# Mutations in a helical minibinder against ribonuclease P protein component 2

The chosen site on ribonuclease P protein component 2 from Acidilobus posed a problem of mixed chemistry. Its helices and strands offered greasy side chains for burial, but among them lay charged groups and backbone atoms that are costly to cover without a polar partner. All binding described here was predicted in silico from modelled structures, and nothing was measured.

Target sequence: MITKPSGRPERKARVRRRYIVFEVLTAAELKEDSVRRALESKFQEIFGSESLVLSSFKVIHYDSRLHRGIVRVKSKYTDYAMAVMGLVREIDGVGLLMYPIATSGTVRRAMRKLQKS

Starting binder, 64 residues: QEEDPLIEEILRLARGWEREAEEFFKKYGLKDDPYYRREFKAAFKKQAYYLRKAAEILRRLRRQ

Co-folded model of the target and the binder:
Amino acid sequence: MITKPSGRPERKARVRRRYIVFEVLTAAELKEDSVRRALESKFQEIFGSESLVLSSFKVIHYDSRLHRGIVRVKSKYTDYAMAVMGLVREIDGVGLLMYPIATSGTVRRAMRKLQKS
Amino acid sequence: QEEDPLIEEILRLARGWEREAEEFFKKYGLKDDPYYRREFKAAFKKQAYYLRKAAEILRRLRRQ
């Protein structure tokens, strides 16, 4: 008995991305560019330029009013991204705490989680 | 072995997460609600876990 599902394209198992929704607890409204620079600079400071490139770490969205944003990273580097969030304690002289509140495999799902109360 | 000062600071933050959470809660005047308090404390505790992972990652990278 032959069963022939073999003509179906295989899913590539190589690079998978995670979208990490994070929240910032702070007294000030921060600008997206400040948040992006702080996170990406901290990643490079802590883990180096090679890891920054290999991880594809990037802040792809930040909402200044909600104090929430989204980081994209390769799934193998999710712990790196989570750690960097805990290490950013100040932006533009203002103290803050940054922490993940959700993860997802797609931008659409991450955006939905960002707006959830 | 003498530890990299950065790794030591990361581990200090991880060990002190509960105090950090309490100080932050007081500073920002969050509503004193058991549900609110539990959720923010859980977030800080989770952050401490990832800070420990960062220390492990850094130790591996430093070892070569």

The binder's first helix ran past target Ile46, Leu87, Arg89 and Leu97, while its second lay against target Tyr99, Met82 and Phe47. Each trial mutated the best design so far, called the reference, and was compared with it.

## Trial 1: F24S/L58I/L61Y

Binder Phe24, in the first helix, rested on target Leu25, Leu96 and Leu97. In the second helix, Leu58 covered target Ile46 and Phe47, and Leu61 grazed Phe47. The F24S/L58I/L61Y form was predicted to grip the target less tightly. No reliable pose emerged. Serine may have left the leucine patch uncovered, although the mutations were not separated.

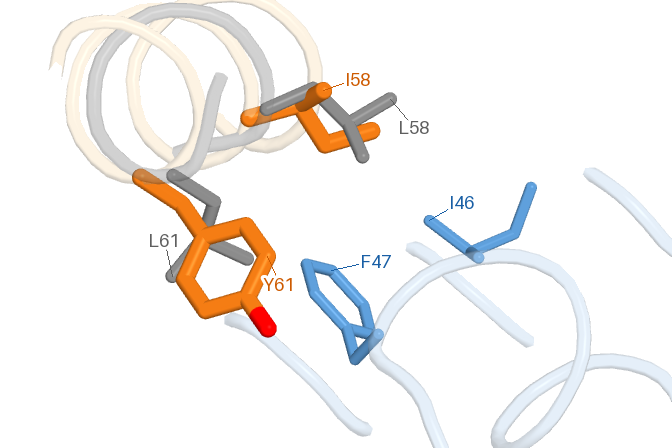
L58I and L61Y near target Ile46 and Phe47, with old side chains in gray, new ones in orange and target residues in blue. Only one of the repeated predictions is pictured each time, with dashes for its possible hydrogen bonds; the text follows the consensus of the predictions, so the two can differ.

## Trial 2: I10H/Y28T/Y50I/A54G

Binder Ile10 contacted target Leu87, and Tyr28 hydrogen-bonded to the target's Gly95 backbone. Binder Tyr50 lay on target Asp79 and Met82, while Ala54 brushed target Phe47 and Ala83. With these mutations made, predicted binding was far poorer. The complex could not be modelled confidently; a polar histidine against leucine and a helix-loosening glycine were both plausible causes.

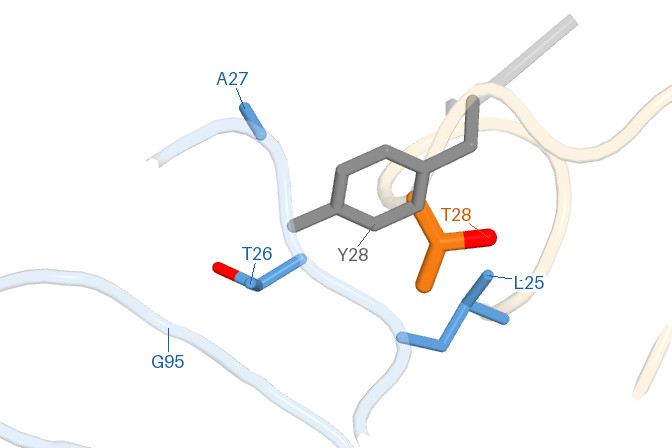
Y28T, overlaid on the earlier pose, with target Leu25, Thr26, Ala27 and Gly95.

## Trial 3: L6I/Y50F/A54Y/I57M

Binder Leu6 met target Ile46, and Ile57 met target Phe47 and Tyr80; Tyr50 and Ala54 sat as before. With L6I/Y50F/A54Y/I57M applied, computed binding was greatly reduced. The binder's placement was again uncertain. Tyrosine, the largest increase in size, may not have fitted the space held by alanine.

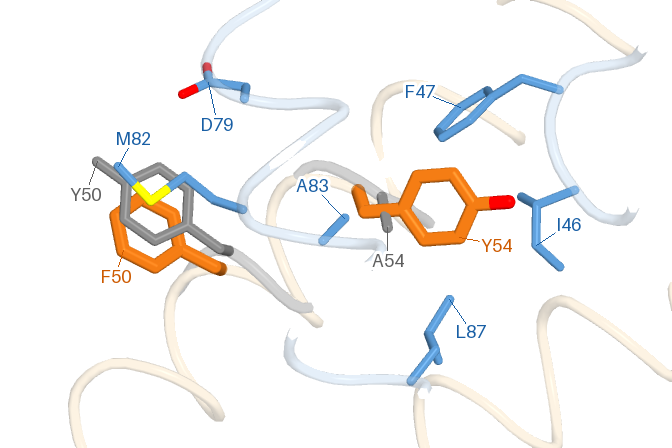
A54Y and Y50F near target Phe47, Asp79, Met82 and Ala83.

## Trial 4: Y50N

This trial changed only binder Tyr50, the ring over target Asp79 and Met82. For the Y50N variant, predicted binding improved, and it became the reference. Asn50 kept the Met82 contact alone. Elsewhere, binder Trp17 settled on target Gly86 and Leu97, and binder Phe44 reached target Tyr99. A small, neutral side chain perhaps let the helices seat more closely.

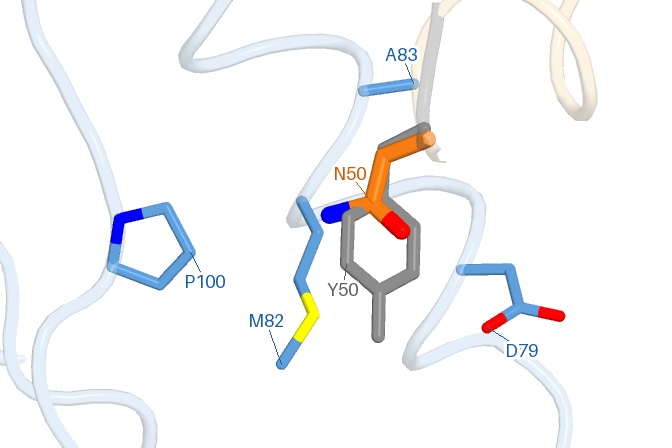
Y50N with target Asp79, Met82, Ala83 and Pro100.

## Trial 5: W17F

Binder Trp17, in the first helix, now covered target Gly86 and Leu97. The W17F form was predicted to grip much less tightly. Phenylalanine only skimmed those residues, and binder Glu20 lost its salt bridge to target Arg89. Because glycine has no side chain, the larger indole was probably better able to fill the space above it.

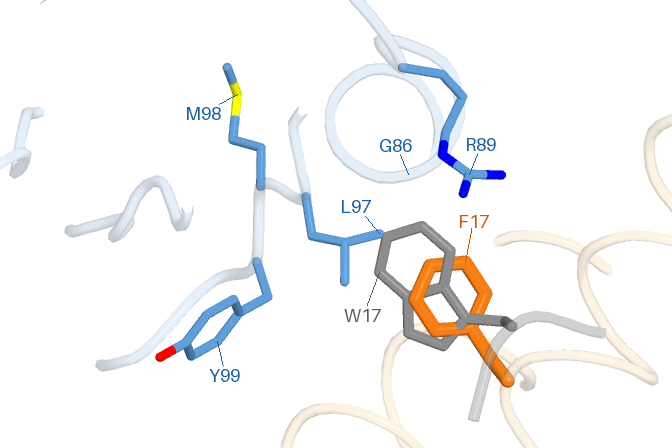
W17F with target Gly86, Arg89, Leu97, Met98 and Tyr99.

## Trial 6: F25E/A43G/L61Q

Binder Ala43 sat against target Tyr99. Binder Phe25 lightly touched target Leu25, as Leu61 did target Phe47 and Tyr80. With these mutations made, binding was expected to be far poorer. No dependable pose was found. Each mutation reduced nonpolar character, and glycine may also have weakened the second helix.

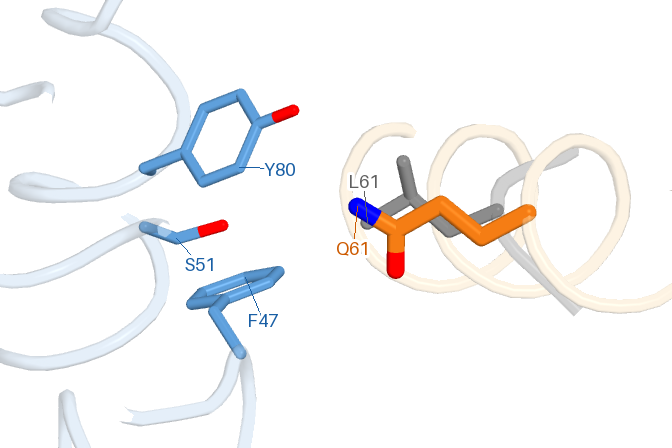
L61Q with target Phe47, Ser51 and Tyr80.

## Trial 7: L6F/F24L/L51H/A54G

Binder Leu6 met target Ile46, Phe24 spanned target Leu25 and Gly95 to Leu97, Leu51 covered target Gly86 and Leu87, and Ala54 made only glancing contact. With L6F/F24L/L51H/A54G applied, modelled binding was reduced. Phe6 hardly reached the target, Leu24 lost Gly95, and His51 lost Leu87. Binder Gln47 also lost its hydrogen bond to the target's Met98 backbone, so the cost was probably shared.

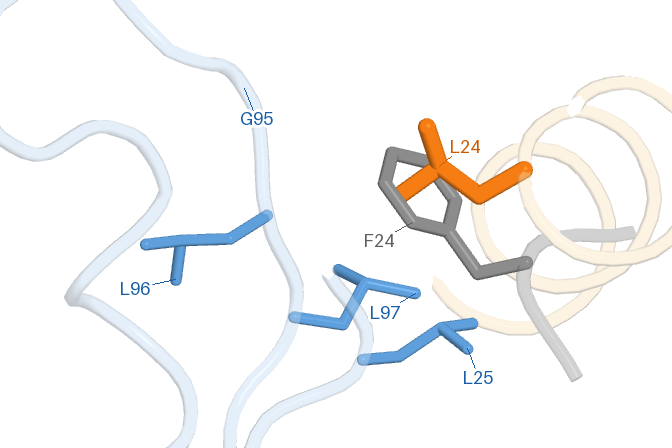
F24L with target Leu25, Gly95, Leu96 and Leu97.

## Trial 8: L6Q/F40Y/Y49R

Binder Leu6 lay on target Ile46 and Phe40 on target Tyr99, while Tyr49 had no lasting contact. For the L6Q/F40Y/Y49R variant, predicted binding improved, making it the reference. Gln6 still met Ile46, and Arg49 remained free. Tyr40 kept Tyr99 and hydrogen-bonded to target Glu23. Pairing that carboxylate with a hydroxyl may have helped, though F40Y was not tested alone.

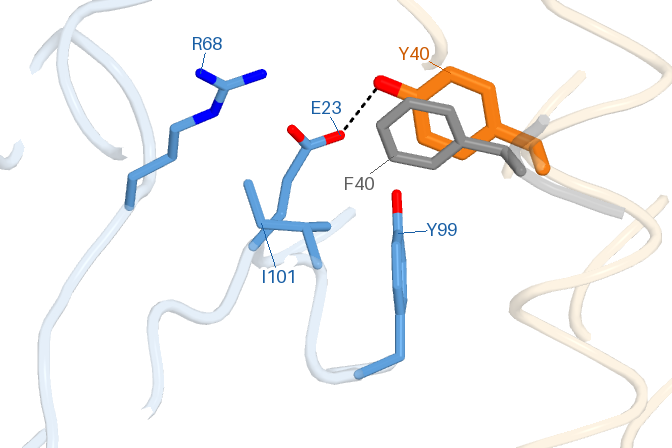
F40Y with target Glu23, Arg68, Tyr99 and Ile101.

## Trial 9: L13I/G16N/E20D/Y40L

Binder Leu13 grazed target Leu87 and Arg89, and Gly16 made no stable contact. Binder Glu20 paired with Arg89 and touched target Leu97, while Tyr40 engaged target Glu23 and Tyr99. The L13I/G16N/E20D/Y40L form was predicted to grip more tightly and became the reference.

Ile13 now rested against Leu87, and the shorter Asp20 kept the salt bridge. Leu40 retained Tyr99, while binder Tyr36 took over the hydrogen bond to Glu23. Asn16 stayed off the target, but replacing glycine may have steadied the helix. The individual contributions were unresolved.

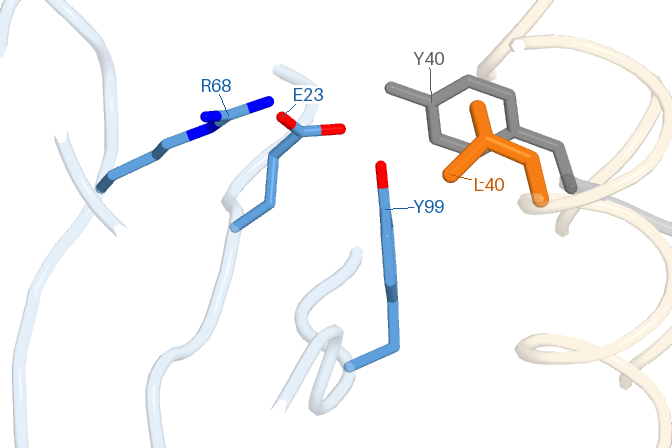
Y40L with target Glu23, Arg68 and Tyr99.

## Trial 10: Q6G/L51F/I57P

Binder Gln6 touched target Ile46, Leu51 nestled among target Ala83, Gly86 and Leu87, and Ile57 met target Phe47 and Tyr80. With these mutations made, predicted binding was far poorer. No pose could be trusted. Proline likely disrupted the second helix, and phenylalanine may have crowded the leucine's site.

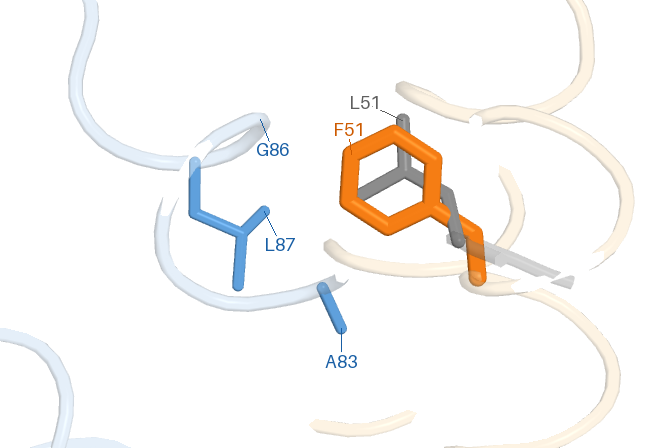
L51F with target Ala83, Gly86 and Leu87.

## Trial 11: F44L

Binder Phe44, in the second helix, bridged target Leu25 and Tyr99. With F44L applied, computed binding was reduced. Leu44 only brushed target Leu97 and Tyr99, and binder Tyr28 slipped off target Leu25 and Thr26. The loss may have reflected this wider loosening as much as the missing ring.

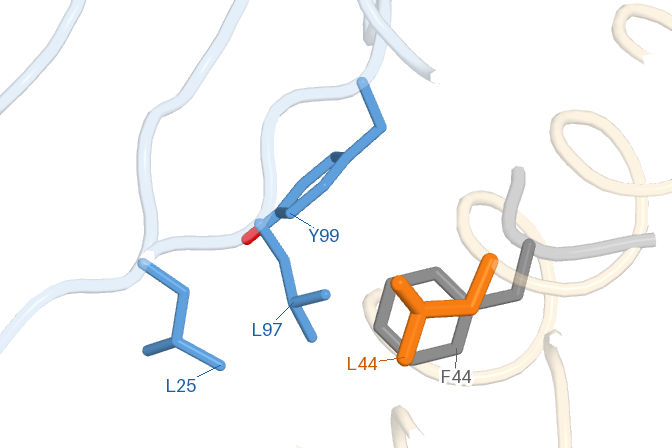
F44L with target Leu25, Leu97 and Tyr99.

## Trial 12: K31R

Binder Lys31, in the connecting loop, hydrogen-bonded to the backbone of target Ser117. For the K31R variant, predicted binding persisted essentially unchanged, and the reference was kept. Arg31 found no steady partner and binder Asp20 lost its salt bridge, but binder Trp17 gained a hydrogen bond to the target's Gly86 backbone. These shifts may have offset one another.

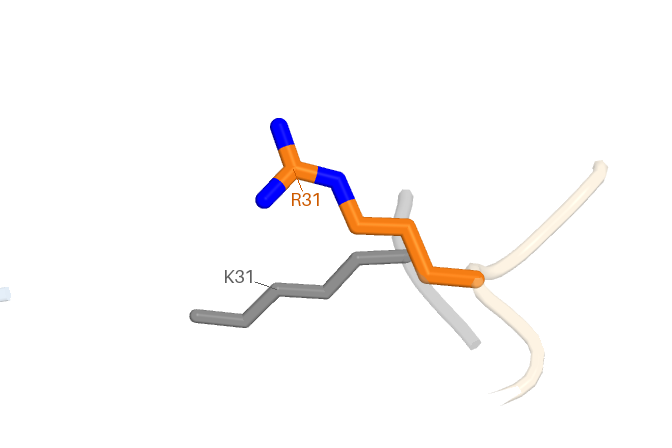
K31R, with the old binder overlaid on the new pose and no target residue near enough to draw.

## Trial 13: F24M/F44V/L58F

Binder Phe24 covered the target's leucine patch and Gly95, Phe44 bridged target Leu25 and Tyr99, and Leu58 met target Ile46 and Phe47. The F24M/F44V/L58F form was predicted to grip less tightly. Met24 lost Gly95, Val44 scarcely reached Tyr99, and Phe58 lost Phe47. Binder Tyr35 gained hydrogen bonds to target Glu23 and Arg68, which apparently did not offset the thinner packing.

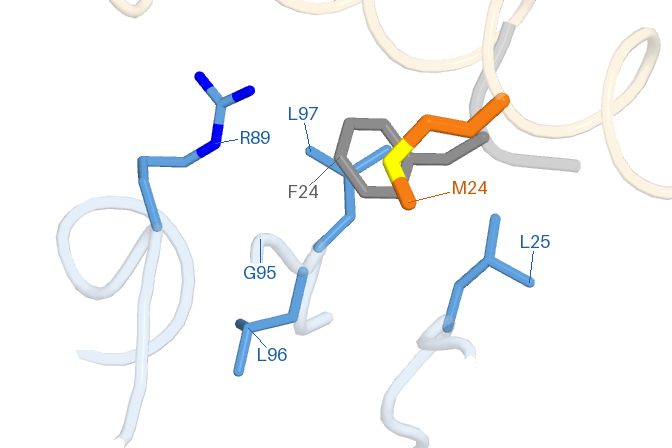
F24M with target Leu25, Arg89, Gly95, Leu96 and Leu97.

## Trial 14: W17L/A43F/F44T

Binder Trp17 lay over target Gly86 and Leu97, Ala43 grazed target Tyr99 and Pro100, and Phe44 met target Leu25 and Tyr99. With these mutations made, binding was expected to be poorer. Leu17 only skimmed target Arg89, and Thr44 disengaged. Phe43 gained packing against target Tyr99 and Ile101, perhaps explaining why the decline was milder than with W17F.

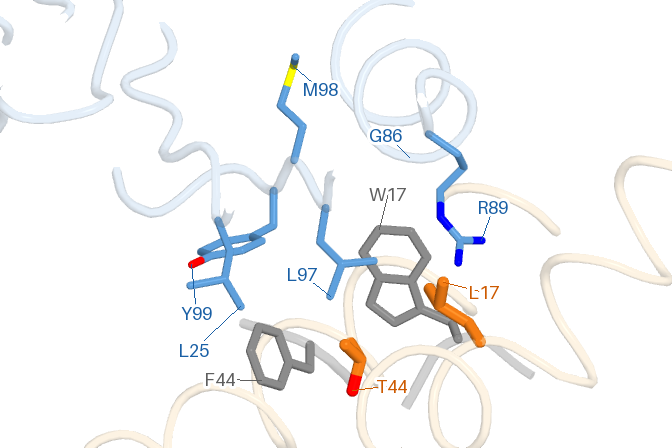
W17L and F44T with target Leu25, Gly86, Leu97 and Tyr99.

## Trial 15: Y28H/K31S/F44A

Binder Tyr28 lay along target Leu25, Thr26 and Ala27, Lys31 bonded to target Ser117, and Phe44 met target Leu25 and Tyr99. With Y28H/K31S/F44A applied, predicted binding was roughly maintained, and the reference stayed. None of the new residues held a contact. Binder Trp17 gained a hydrogen bond to the target's Gly86 backbone, and binder Ala43 closed on Tyr99. The contacts did not fully explain this tolerance, but Phe44 was evidently dispensable in this combination.

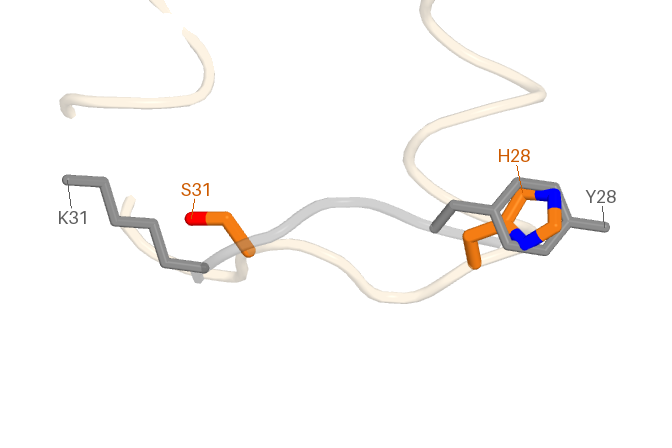
Y28H and K31S, with the old binder overlaid on the new pose and no target residue near enough to draw.

## Trial 16: Y28N

Here only binder Tyr28, lying along target Leu25 to Ala27, was replaced. For the Y28N variant, predicted binding deteriorated. Asn28 made no lasting contact, and the links from binder Asp20 to target Arg89 and binder Lys31 to target Ser117 disappeared. Since His28 had also disengaged without a net penalty, the cost probably depended on how the rest of the interface adjusted.

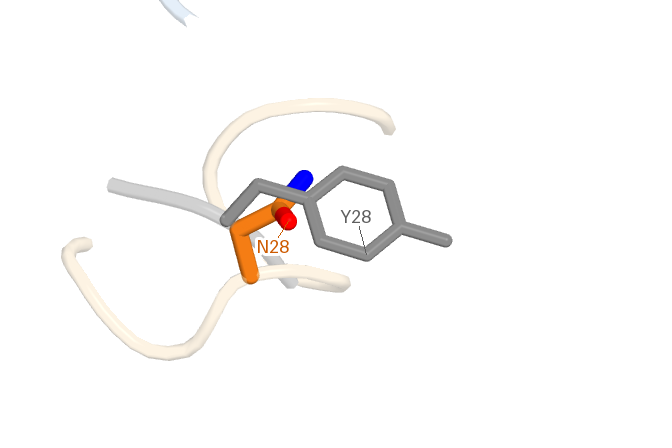
Y28N, with the old binder overlaid on the new pose and no target residue near enough to draw.

## Trial 17: N50D

Binder Asn50 rested on target Met82. The N50D form was predicted to grip much less tightly. Asp50 kept that contact, but binder Ile13 left target Leu87 and binder Asp20 lost target Arg89. As the two side chains are similar in size, charge was the likely cause, through repulsion from nearby target Asp79 or the cost of partly burying a carboxylate.

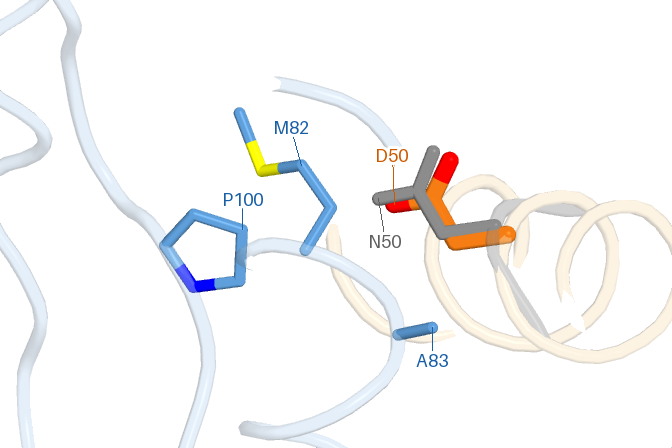
N50D with target Met82, Ala83 and Pro100.

## The resulting design and the target's preferences

The best design came from trial 9 and carried L6Q/L13I/G16N/E20D/F40L/Y49R/Y50N. Its interface was modelled confidently, and its predicted binding was far better than that of the starting binder.

Final sequence: QEEDPQIEEILRIARNWERDAEEFFKKYGLKDDPYYRRELKAAFKKQARNLRKAAEILRRLRRQ

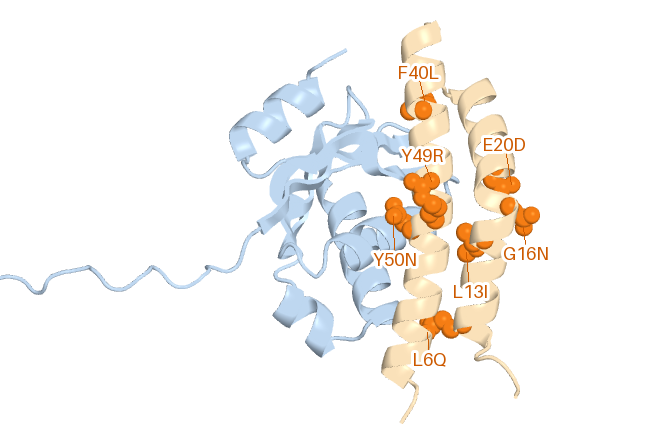
The final complex, with the target in pale blue, the binder in pale orange and side chains that differ from the start as orange spheres.

The predictions favored tryptophan at binder position 17, over target Gly86 and Leu97, and a small, neutral asparagine at position 50, beside target Met82. Single mutations supported both. On weaker evidence from combined mutations, they favored Phe24 on the target's leucine patch, aliphatic residues at binder positions 10, 13 and 51 around target Leu87, and Ile57 and Leu58 against target Phe47. Binder Tyr28 and Phe44 each outperformed a single replacement, yet could be given up together alongside K31S.

The favored model also paired an acid at binder position 20 with target Arg89, binder Tyr36 with target Glu23, and binder Gln47 with the backbone of target Met82 and Met98. Binder position 31 was permissive. The predictions argued most clearly against aspartate at binder position 50 and a smaller ring at 17, and more tentatively against bulk at 51 or 54 and new glycine or proline in the helices.